Interviewer: The target is an anti-sigma factor antagonist from Fusobacteriota: MLEKEIVNNRVIVSIDMDFTIQEARELKREMKIWEAEDIINVVLDMSRVKYIDSSAIGVLVTLLKYTKKQNGSLKLYSVGDDVMRILKLVNLVSFFDITDKLE

The starting binder is an antibody Fv: VH: EVQLVESGGGLIQPGGSLRLSCAASGLTLSWYYMHWVRQAPGKGLEWVSVLSRFRKTYYADSVKGRFTISRNNSKNTLYLQMNSLRAEDTAIYYCAREGRYSFDSWGQGTLVTVSS VL: DIQMTQSPSSVSASVGDRVTITCRASQGISSYFAWYQQKPGKAPQLLIYAADDLQSGVPPRFSGSGSGTDFTLTITSLQPEDFASYYCQQSRSRSGQTFGGGTKVEIK

Modelled complex:
């Protein structure tokens, strides 16, 4: 379900719908590939995500740790109000680079 | 600020061809899903085509096989190549940027008239 | 394709009135849904995305509700500048999006 594109050492991933256990598992599999290919900059397009669960939150934290260890970046693009409320509730907003611009 | 400016519209005979352009400023087109939407005079909105950031293309059934969406990254410009034009293709053509669940930026449109 | 049935096709109302416009999707679309305003001679402008989230700069007299198949746009105190046509849109996937037929709101 995850569309992605790698350009240089950056990957952009589009999450088409809700970000739950299936999407979290796919991202975990992709992280193994990214580590092997030295992909250190990750952009998650969340513009179509209305809901995240604890599996998604766990993967987001894992991605943040991964990119920080690699001196890269994790950007969450176009996070909607419902997801923002969940991230605020669990006190994680300040840890993520949340942006409405991909550039 | 984001601006989308369409051009290339005009009067054309049935069976003819036109290429529409949508010049963008304030954004890098290749990062976004970009759409064409048209509106026949006095009618509602009709989705025409999308170009994904991954260069995948999709078309409405009414234009599939006749229209081609593309972009030139160095010119930051989206295109709609329209071939085998028909009277029912007469419309104002808008380019639009996909935002959250919606199209959050629109150009002003360019008029295409297909008439003998 | 998912068909969007919008009603009414037109409404005539006075300043201060409450106006309600509805859209029904031919199949479930969750909240992948938006409302647009279009003034004569102008491009559409986004009012509401994700069924109920107000776009930045849109006055709070506009609100949206609904999920699944039935969606509503409400203007709680109609103003003269709200004379326009309104369109709903389903965006269930990035391709094959469709719009409702439109509602023309006329100020008496």
């Amino acid at each position: 379900m995850l569309e992605k594109e790698i350009v240089n050492n950056r990957v952009i991933v589009s999450i088409d719908m809700d970000f739950t256990i299936q999407e979290a598992r796919e991202l975990k599999r992709e992280m193994k590939i990214w580590e092997a290919e030295d992909i250190i900059n990750v952009v998650l397009d969340m513009s179509r995500v209305k809901y995240i669960d604890s599996s998604a939150i766990g993967v987001l934290v894992t991605l943040l740790k991964y990119t920080k260890k690699q001196n890269g970046s994790l950007k969450l693009y176009s996070v909607g109000d419902d997801v923002m409320r969940i991230l605020k509730l669990v006190n994680l907003v300040s840890f993520f680079d949340i942006t409405d611009k991909l550039e | 600020e984001v601006q989308l400016v369409e051009s290339g519209g005009g009067l054309i005979q049935p069976g003819g061809s036109l290429r529409l352009s949508c010049a963008a400023s304030g954004l890098t087109l290749s990062w976004y899903y970009m759409h064409w939407v048209r509106q026949a005079p006095g009618k509602g909105l009709e989705w025409v085509s999308v170009l994904s950031r991954f260069r995948k293309t999709y078309y409405a059934d009414s234009v599939k096989g006749r229209f081609t969406i593309s972009r030139n990254n160095s010119k930051n410009t989206l295109y709609l190549q329209m071939n085998s034009l028909r009277a029912e293709d007469t419309a104002i053509y808008y380019c639009a940027r996909e935002g959250r669940y919606s199209f959050d930026s629109w150009g002003q449109g360019t008029l295409v008239t297909v008439s003998s | 394709d998912i068909q969007m049935t919008q009603s009414p096709s037109s409404v005539s109302a006075s300043v201060g009135d409450r106006v309600t416009i509805t859209c029904r999707a031919s199949q479930g679309i969750s909240s992948y849904f938006a409302w647009y305003q279009q003034k004569p001679g102008k491009a559409p402008q986004l009012l509401i995305y994700a069924a109920d989230d107000l776009q930045s700069g849109v006055p709070p007299r506009f609100s949206g509700s609904g999920s699944g198949t039935d969606f509503t746009l409400t203007i709680t105190s109609l103003q003269p500048e709200d004379f326009a046509s309104y369109y709903c849109q389903q965006s269930r996937s990035r391709s094959g999006q469709t719009f409702g037929g439109g509602t023309k709101v006329e100020i008496k």

Where do they meet?

Designer: Across target strands bearing Glu5, Ile12 and Asp45, and loops around Met17, Arg48, Ser78 and Leu102. All structures and binding effects here are a model's predictions, plausible but unmeasured. Numbering is sequential along each chain. Antibody residues are marked heavy or light, and the rest are the target's.

Interviewer: What does heavy Phe54Arg/light Tyr32Phe do?

Designer: It ranks worse, so the start remains the current lead. Heavy Phe54 lies against Glu3, Lys4, Glu5 and Ser14, while light Tyr32 hydrogen-bonds to the Arg48 backbone. Phenylalanine lacks that hydroxyl, but the new complex is too uncertain to blame either substitution.

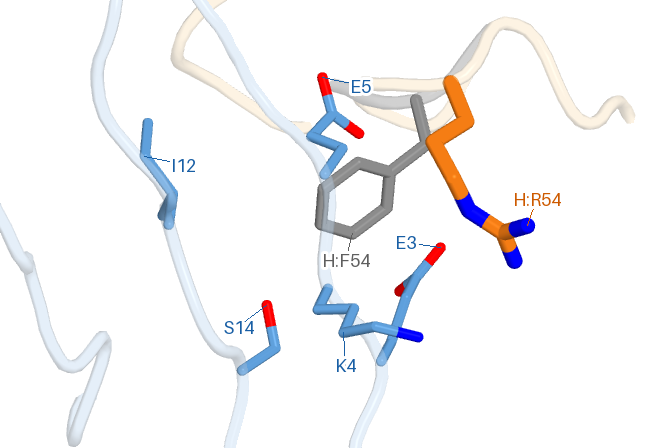
Heavy Phe54Arg near target Glu3, Glu5 and Ser14, with the old side chain gray, the new one orange and target residues blue. Throughout, dashed lines are the polar contacts of just the one model drawn; the text counts only contacts that most of the models share.

Interviewer: And heavy Tyr32Val/Arg100His?

Designer: The modelled interaction gets stronger, making this the current lead. The valine gives up tyrosine's contact with Leu102 and only grazes Tyr77. The histidine loses arginine's salt bridge to Asp100 but hydrogen-bonds to the Ser47 backbone. Either substitution could be responsible.

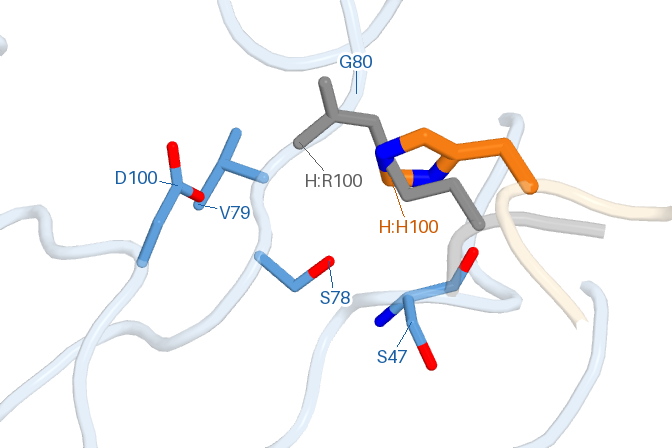
Heavy Arg100His beside target Ser47, Ser78 and Asp100.

Interviewer: What about heavy Tyr101Ile?

Designer: It ranks better and is kept. The tyrosine in CDR-H3 lies along Arg48, Val49 and Lys50. Isoleucine retains the Arg48 contact and forms a backbone-to-backbone hydrogen bond with Ser47, while heavy His100 gains bonds to the Val49 and Gly80 backbones. The smaller side chain may let the loop settle closer.

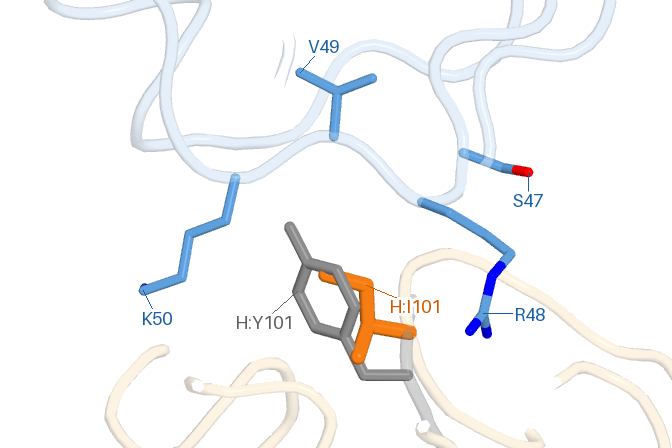
Heavy Tyr101Ile with target Ser47 through Lys50.

Interviewer: How does heavy Tyr33His/light Arg94Leu fare?

Designer: It ranks far worse. Heavy Tyr33 only skims the target, whereas light Arg94 forms salt bridges with Asp16 and Asp45. Removing that charge is a plausible cause, though the substitutions come together and the design cannot be placed reliably.

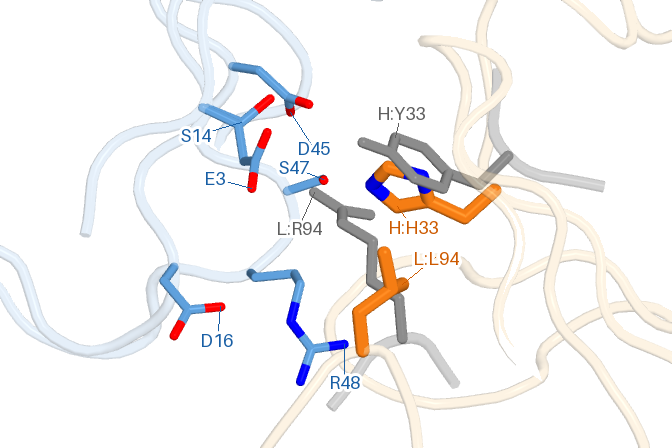
Light Arg94Leu and heavy Tyr33His near target Ser14, Asp16, Asp45 and Arg48.

Interviewer: And heavy Lys56Tyr/His100Trp?

Designer: The modelled interaction gets much weaker. Heavy Lys56 hardly reaches Glu3, but heavy His100 bonds to the backbones of Ser47, Val49, Ser78 and Gly80. Tryptophan may be too bulky between those loops, although there is no dependable structure to show it.

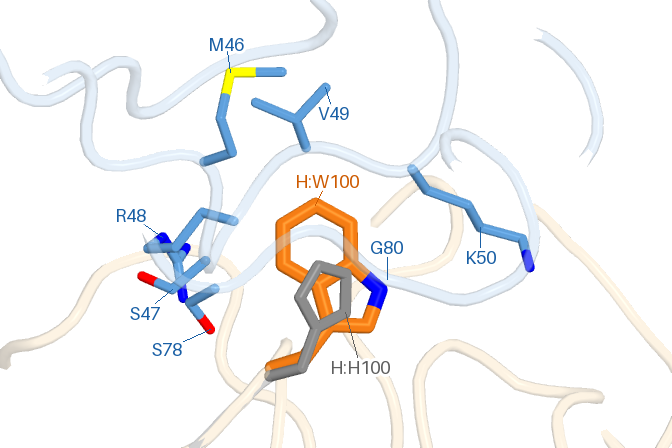
Heavy His100Trp laid onto the earlier pose, among target Ser47, Val49, Ser78 and Gly80.

Interviewer: What happens with heavy Phe54Pro/light Phe33Leu?

Designer: This design ranks better and becomes the current lead. Proline keeps phenylalanine's contact with Glu5 but leaves Glu3 and Ile12. Light position 33 has no lasting target contact either way, yet its neighbours light Ser31 and Tyr32 now reach Met17. Subtle loop reshaping by either substitution may outweigh the lost salt bridge between heavy Glu98 and target Arg48.

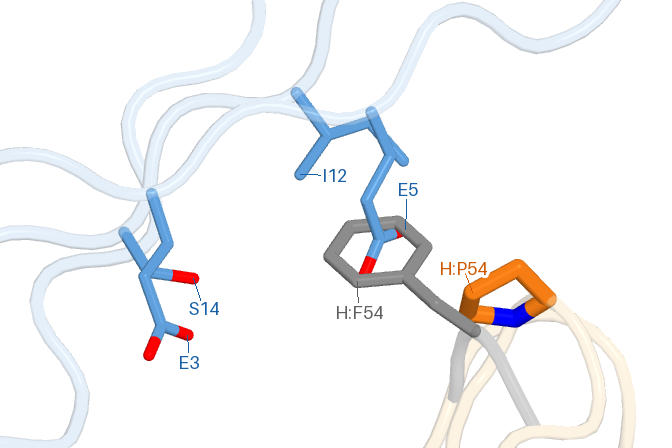
Heavy Phe54Pro near target Glu3, Glu5 and Ile12.

Interviewer: And light Ser30Asn?

Designer: The ranking is essentially unchanged, so serine stays. Asparagine rests more fully against Met17, which serine only brushes, without an evident benefit.

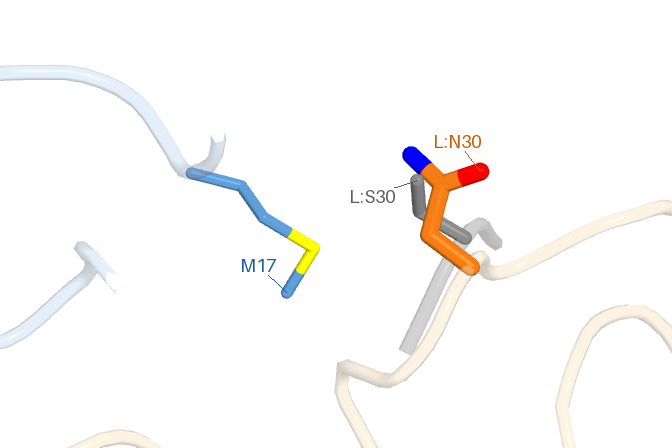
Light Ser30Asn beside target Met17.

Interviewer: What about light Ser31Asp?

Designer: It ranks far worse. Serine touches Met17 and Lys50. Aspartate leaves Met17, gaining a salt bridge to Lys50 and a hydrogen bond to Tyr51, while heavy Arg53 loses contact with Ile12. Perhaps the new bonds cannot repay the lost packing and the cost of stripping water from a carboxylate.

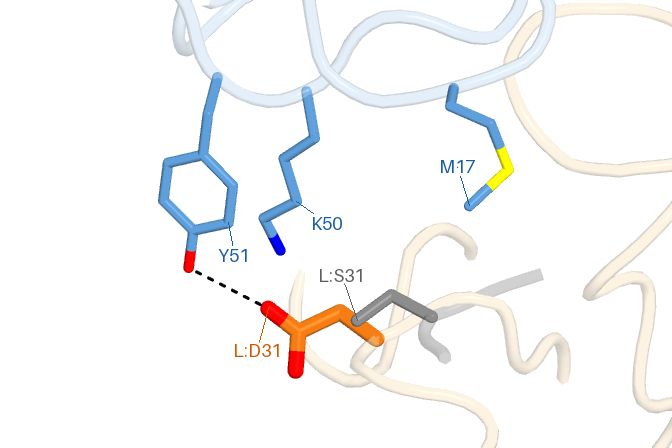
Light Ser31Asp with target Met17, Lys50 and Tyr51.

Interviewer: How about heavy Tyr33Ser/light Ser91Arg?

Designer: The modelled interaction becomes much weaker. The serine loses tyrosine's faint contacts with Glu3 and Glu5. Light position 91 keeps its backbone hydrogen bond to Arg48 but now puts a positive charge beside it. Repulsion may contribute, as may the light chain's lost contacts with Met17.

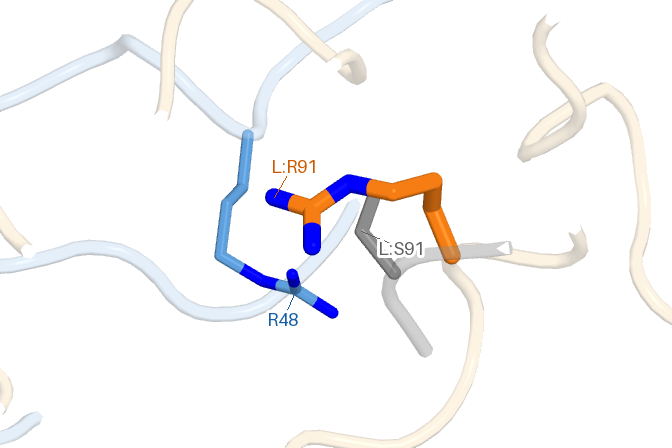
Light Ser91Arg beside target Arg48.

Interviewer: What comes of heavy Trp31Asp/His100Arg?

Designer: It ranks worse. Heavy Trp31 spreads over Val7, Arg10, Ile12, Leu102 and Glu103, whereas aspartate touches Lys101 and bonds through its backbone to Tyr77 and Leu102. The arginine keeps only histidine's Gly80 contact. The antibody shifts, and heavy Arg53 loses its salt bridge to Asp45.

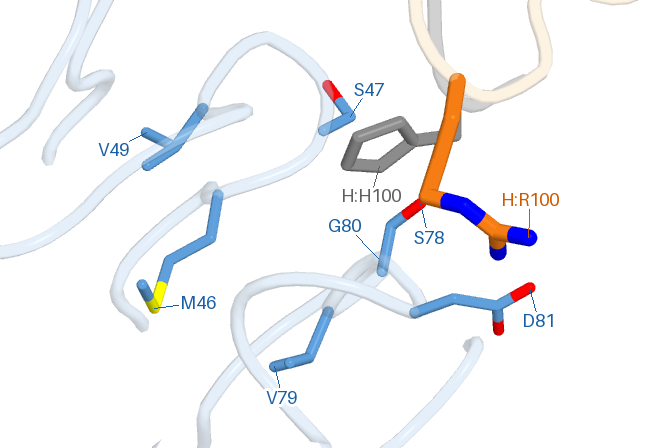
Heavy His100Arg near target Ser47, Gly80 and Asp81.

Interviewer: And heavy His100Arg alone?

Designer: It ranks about level with the current lead, which keeps histidine. Arginine trades bonds to the Ser47 and Val49 backbones for one to the Val79 backbone and a salt bridge to Asp100. That points to heavy Trp31Asp as the liability in the previous pair.

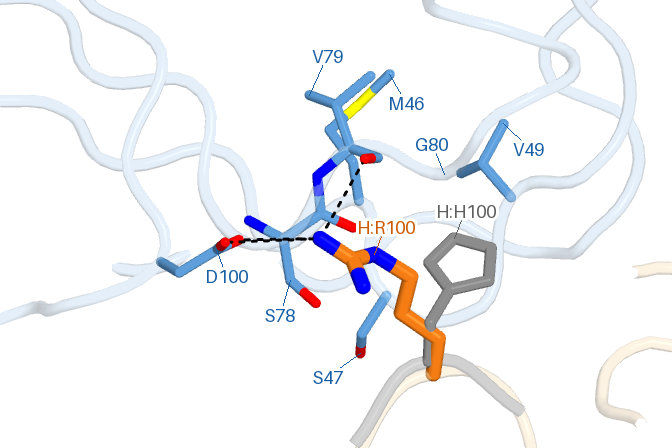
Heavy His100Arg with target Ser78, Val79, Gly80 and Asp100.

Interviewer: What does heavy Val32Ala/light Tyr49Asn do?

Designer: It weakens the modelled interaction. Alanine loses valine's slight touch on Tyr77, and asparagine loses the framework tyrosine's hydrogen bond to Asp81. Contacts with Met17 also go. Both side chains may be too short, but their effects cannot be separated.

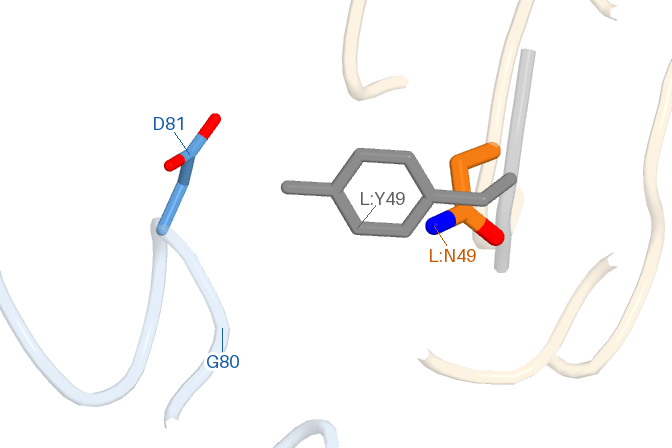
Light Tyr49Asn near target Gly80 and Asp81.

Interviewer: And heavy Tyr33Val/light Ser31Arg?

Designer: That pair ranks far worse. Heavy Tyr33 only grazes Glu3 and Glu5, while light Ser31 sits against Met17 and Lys50. Arginine could crowd that spot and repel the lysine, but no trustworthy arrangement emerges, and the valine may matter too.

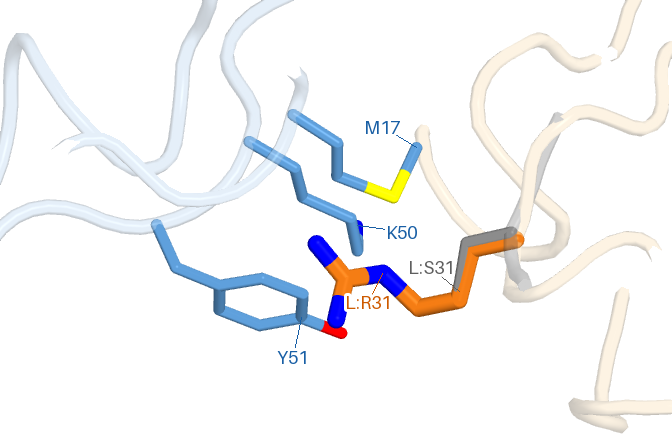
Light Ser31Arg laid onto the earlier pose, near target Met17, Lys50 and Tyr51.

Interviewer: What about light Arg94Lys?

Designer: The modelled interaction gets far weaker. Arginine bridges to Asp45 and lies against Arg48, whereas lysine pairs with Glu3 and Asp16. The antibody moves, and heavy Ile101 loses its backbone bond to Ser47. Charge alone seems insufficient here, and arginine's flat guanidinium group may help set the orientation.

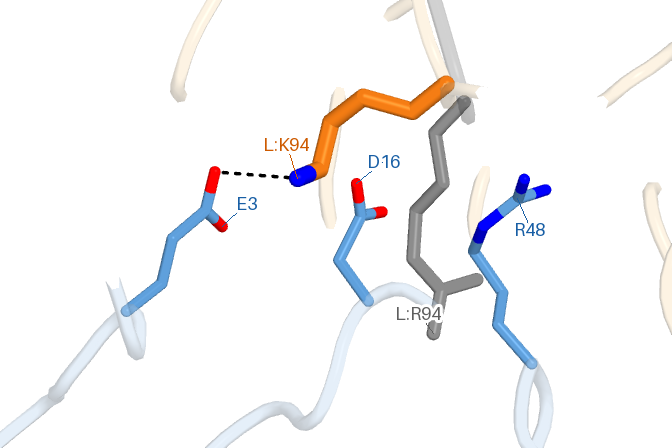
Light Arg94Lys, with the old binder laid onto the new pose, near target Glu3, Asp16 and Arg48.

Interviewer: And heavy Arg55Gly/light Gln97Ser?

Designer: It ranks better and takes over as the current lead. Neither position holds a target contact before or after. Heavy Trp31 exchanges Ile12 for Tyr77 and Lys101, and heavy His100 loses some hydrogen bonds, but the contacts do not clearly explain the gain.

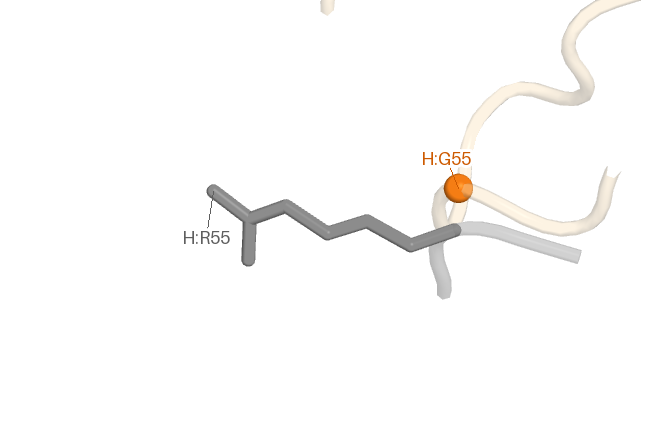
Heavy Arg55Gly, with no target residue close enough to draw.

Interviewer: Which design is best overall?

Designer: That one, which ranks far better than the start and has a confidently predicted interface. It carries heavy Tyr32Val/Phe54Pro/Arg55Gly/Arg100His/Tyr101Ile and light Phe33Leu/Gln97Ser: VH: EVQLVESGGGLIQPGGSLRLSCAASGLTLSWVYMHWVRQAPGKGLEWVSVLSRPGKTYYADSVKGRFTISRNNSKNTLYLQMNSLRAEDTAIYYCAREGHISFDSWGQGTLVTVSS VL: DIQMTQSPSSVSASVGDRVTITCRASQGISSYLAWYQQKPGKAPQLLIYAADDLQSGVPPRFSGSGSGTDFTLTITSLQPEDFASYYCQQSRSRSGSTFGGGTKVEIK

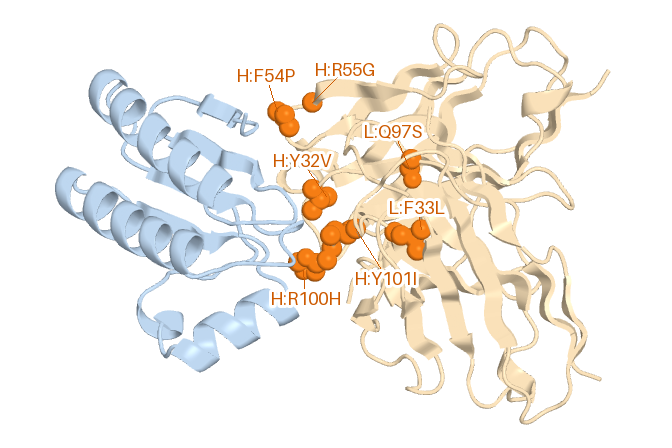
The final complex, with the target pale blue, the binder pale orange and side chains that differ from the start as orange spheres.

Interviewer: So what does this target want from a binder?

Designer: The predictions favor a close fit around its Ser47 to Lys50 loop. That means isoleucine over tyrosine at heavy 101, and a hydrogen-bonding histidine or arginine at heavy 100. Target Asp45 pairs with heavy Arg53 and light Arg94, and lysine is a poor replacement for the latter. Heavy Trp31 offers a broad aromatic face to the target's C-terminal end. A small, neutral light Ser31 and aromatic light Tyr32 cover Met17, while light Asp52 and light Asp53 meet Lys50.

The predictions disfavor aspartate at position 31 of either chain. On the less certain evidence of paired substitutions, they also argue against tryptophan at heavy 100, arginine at light 31 or 91, and replacing heavy Tyr33 or light Tyr49.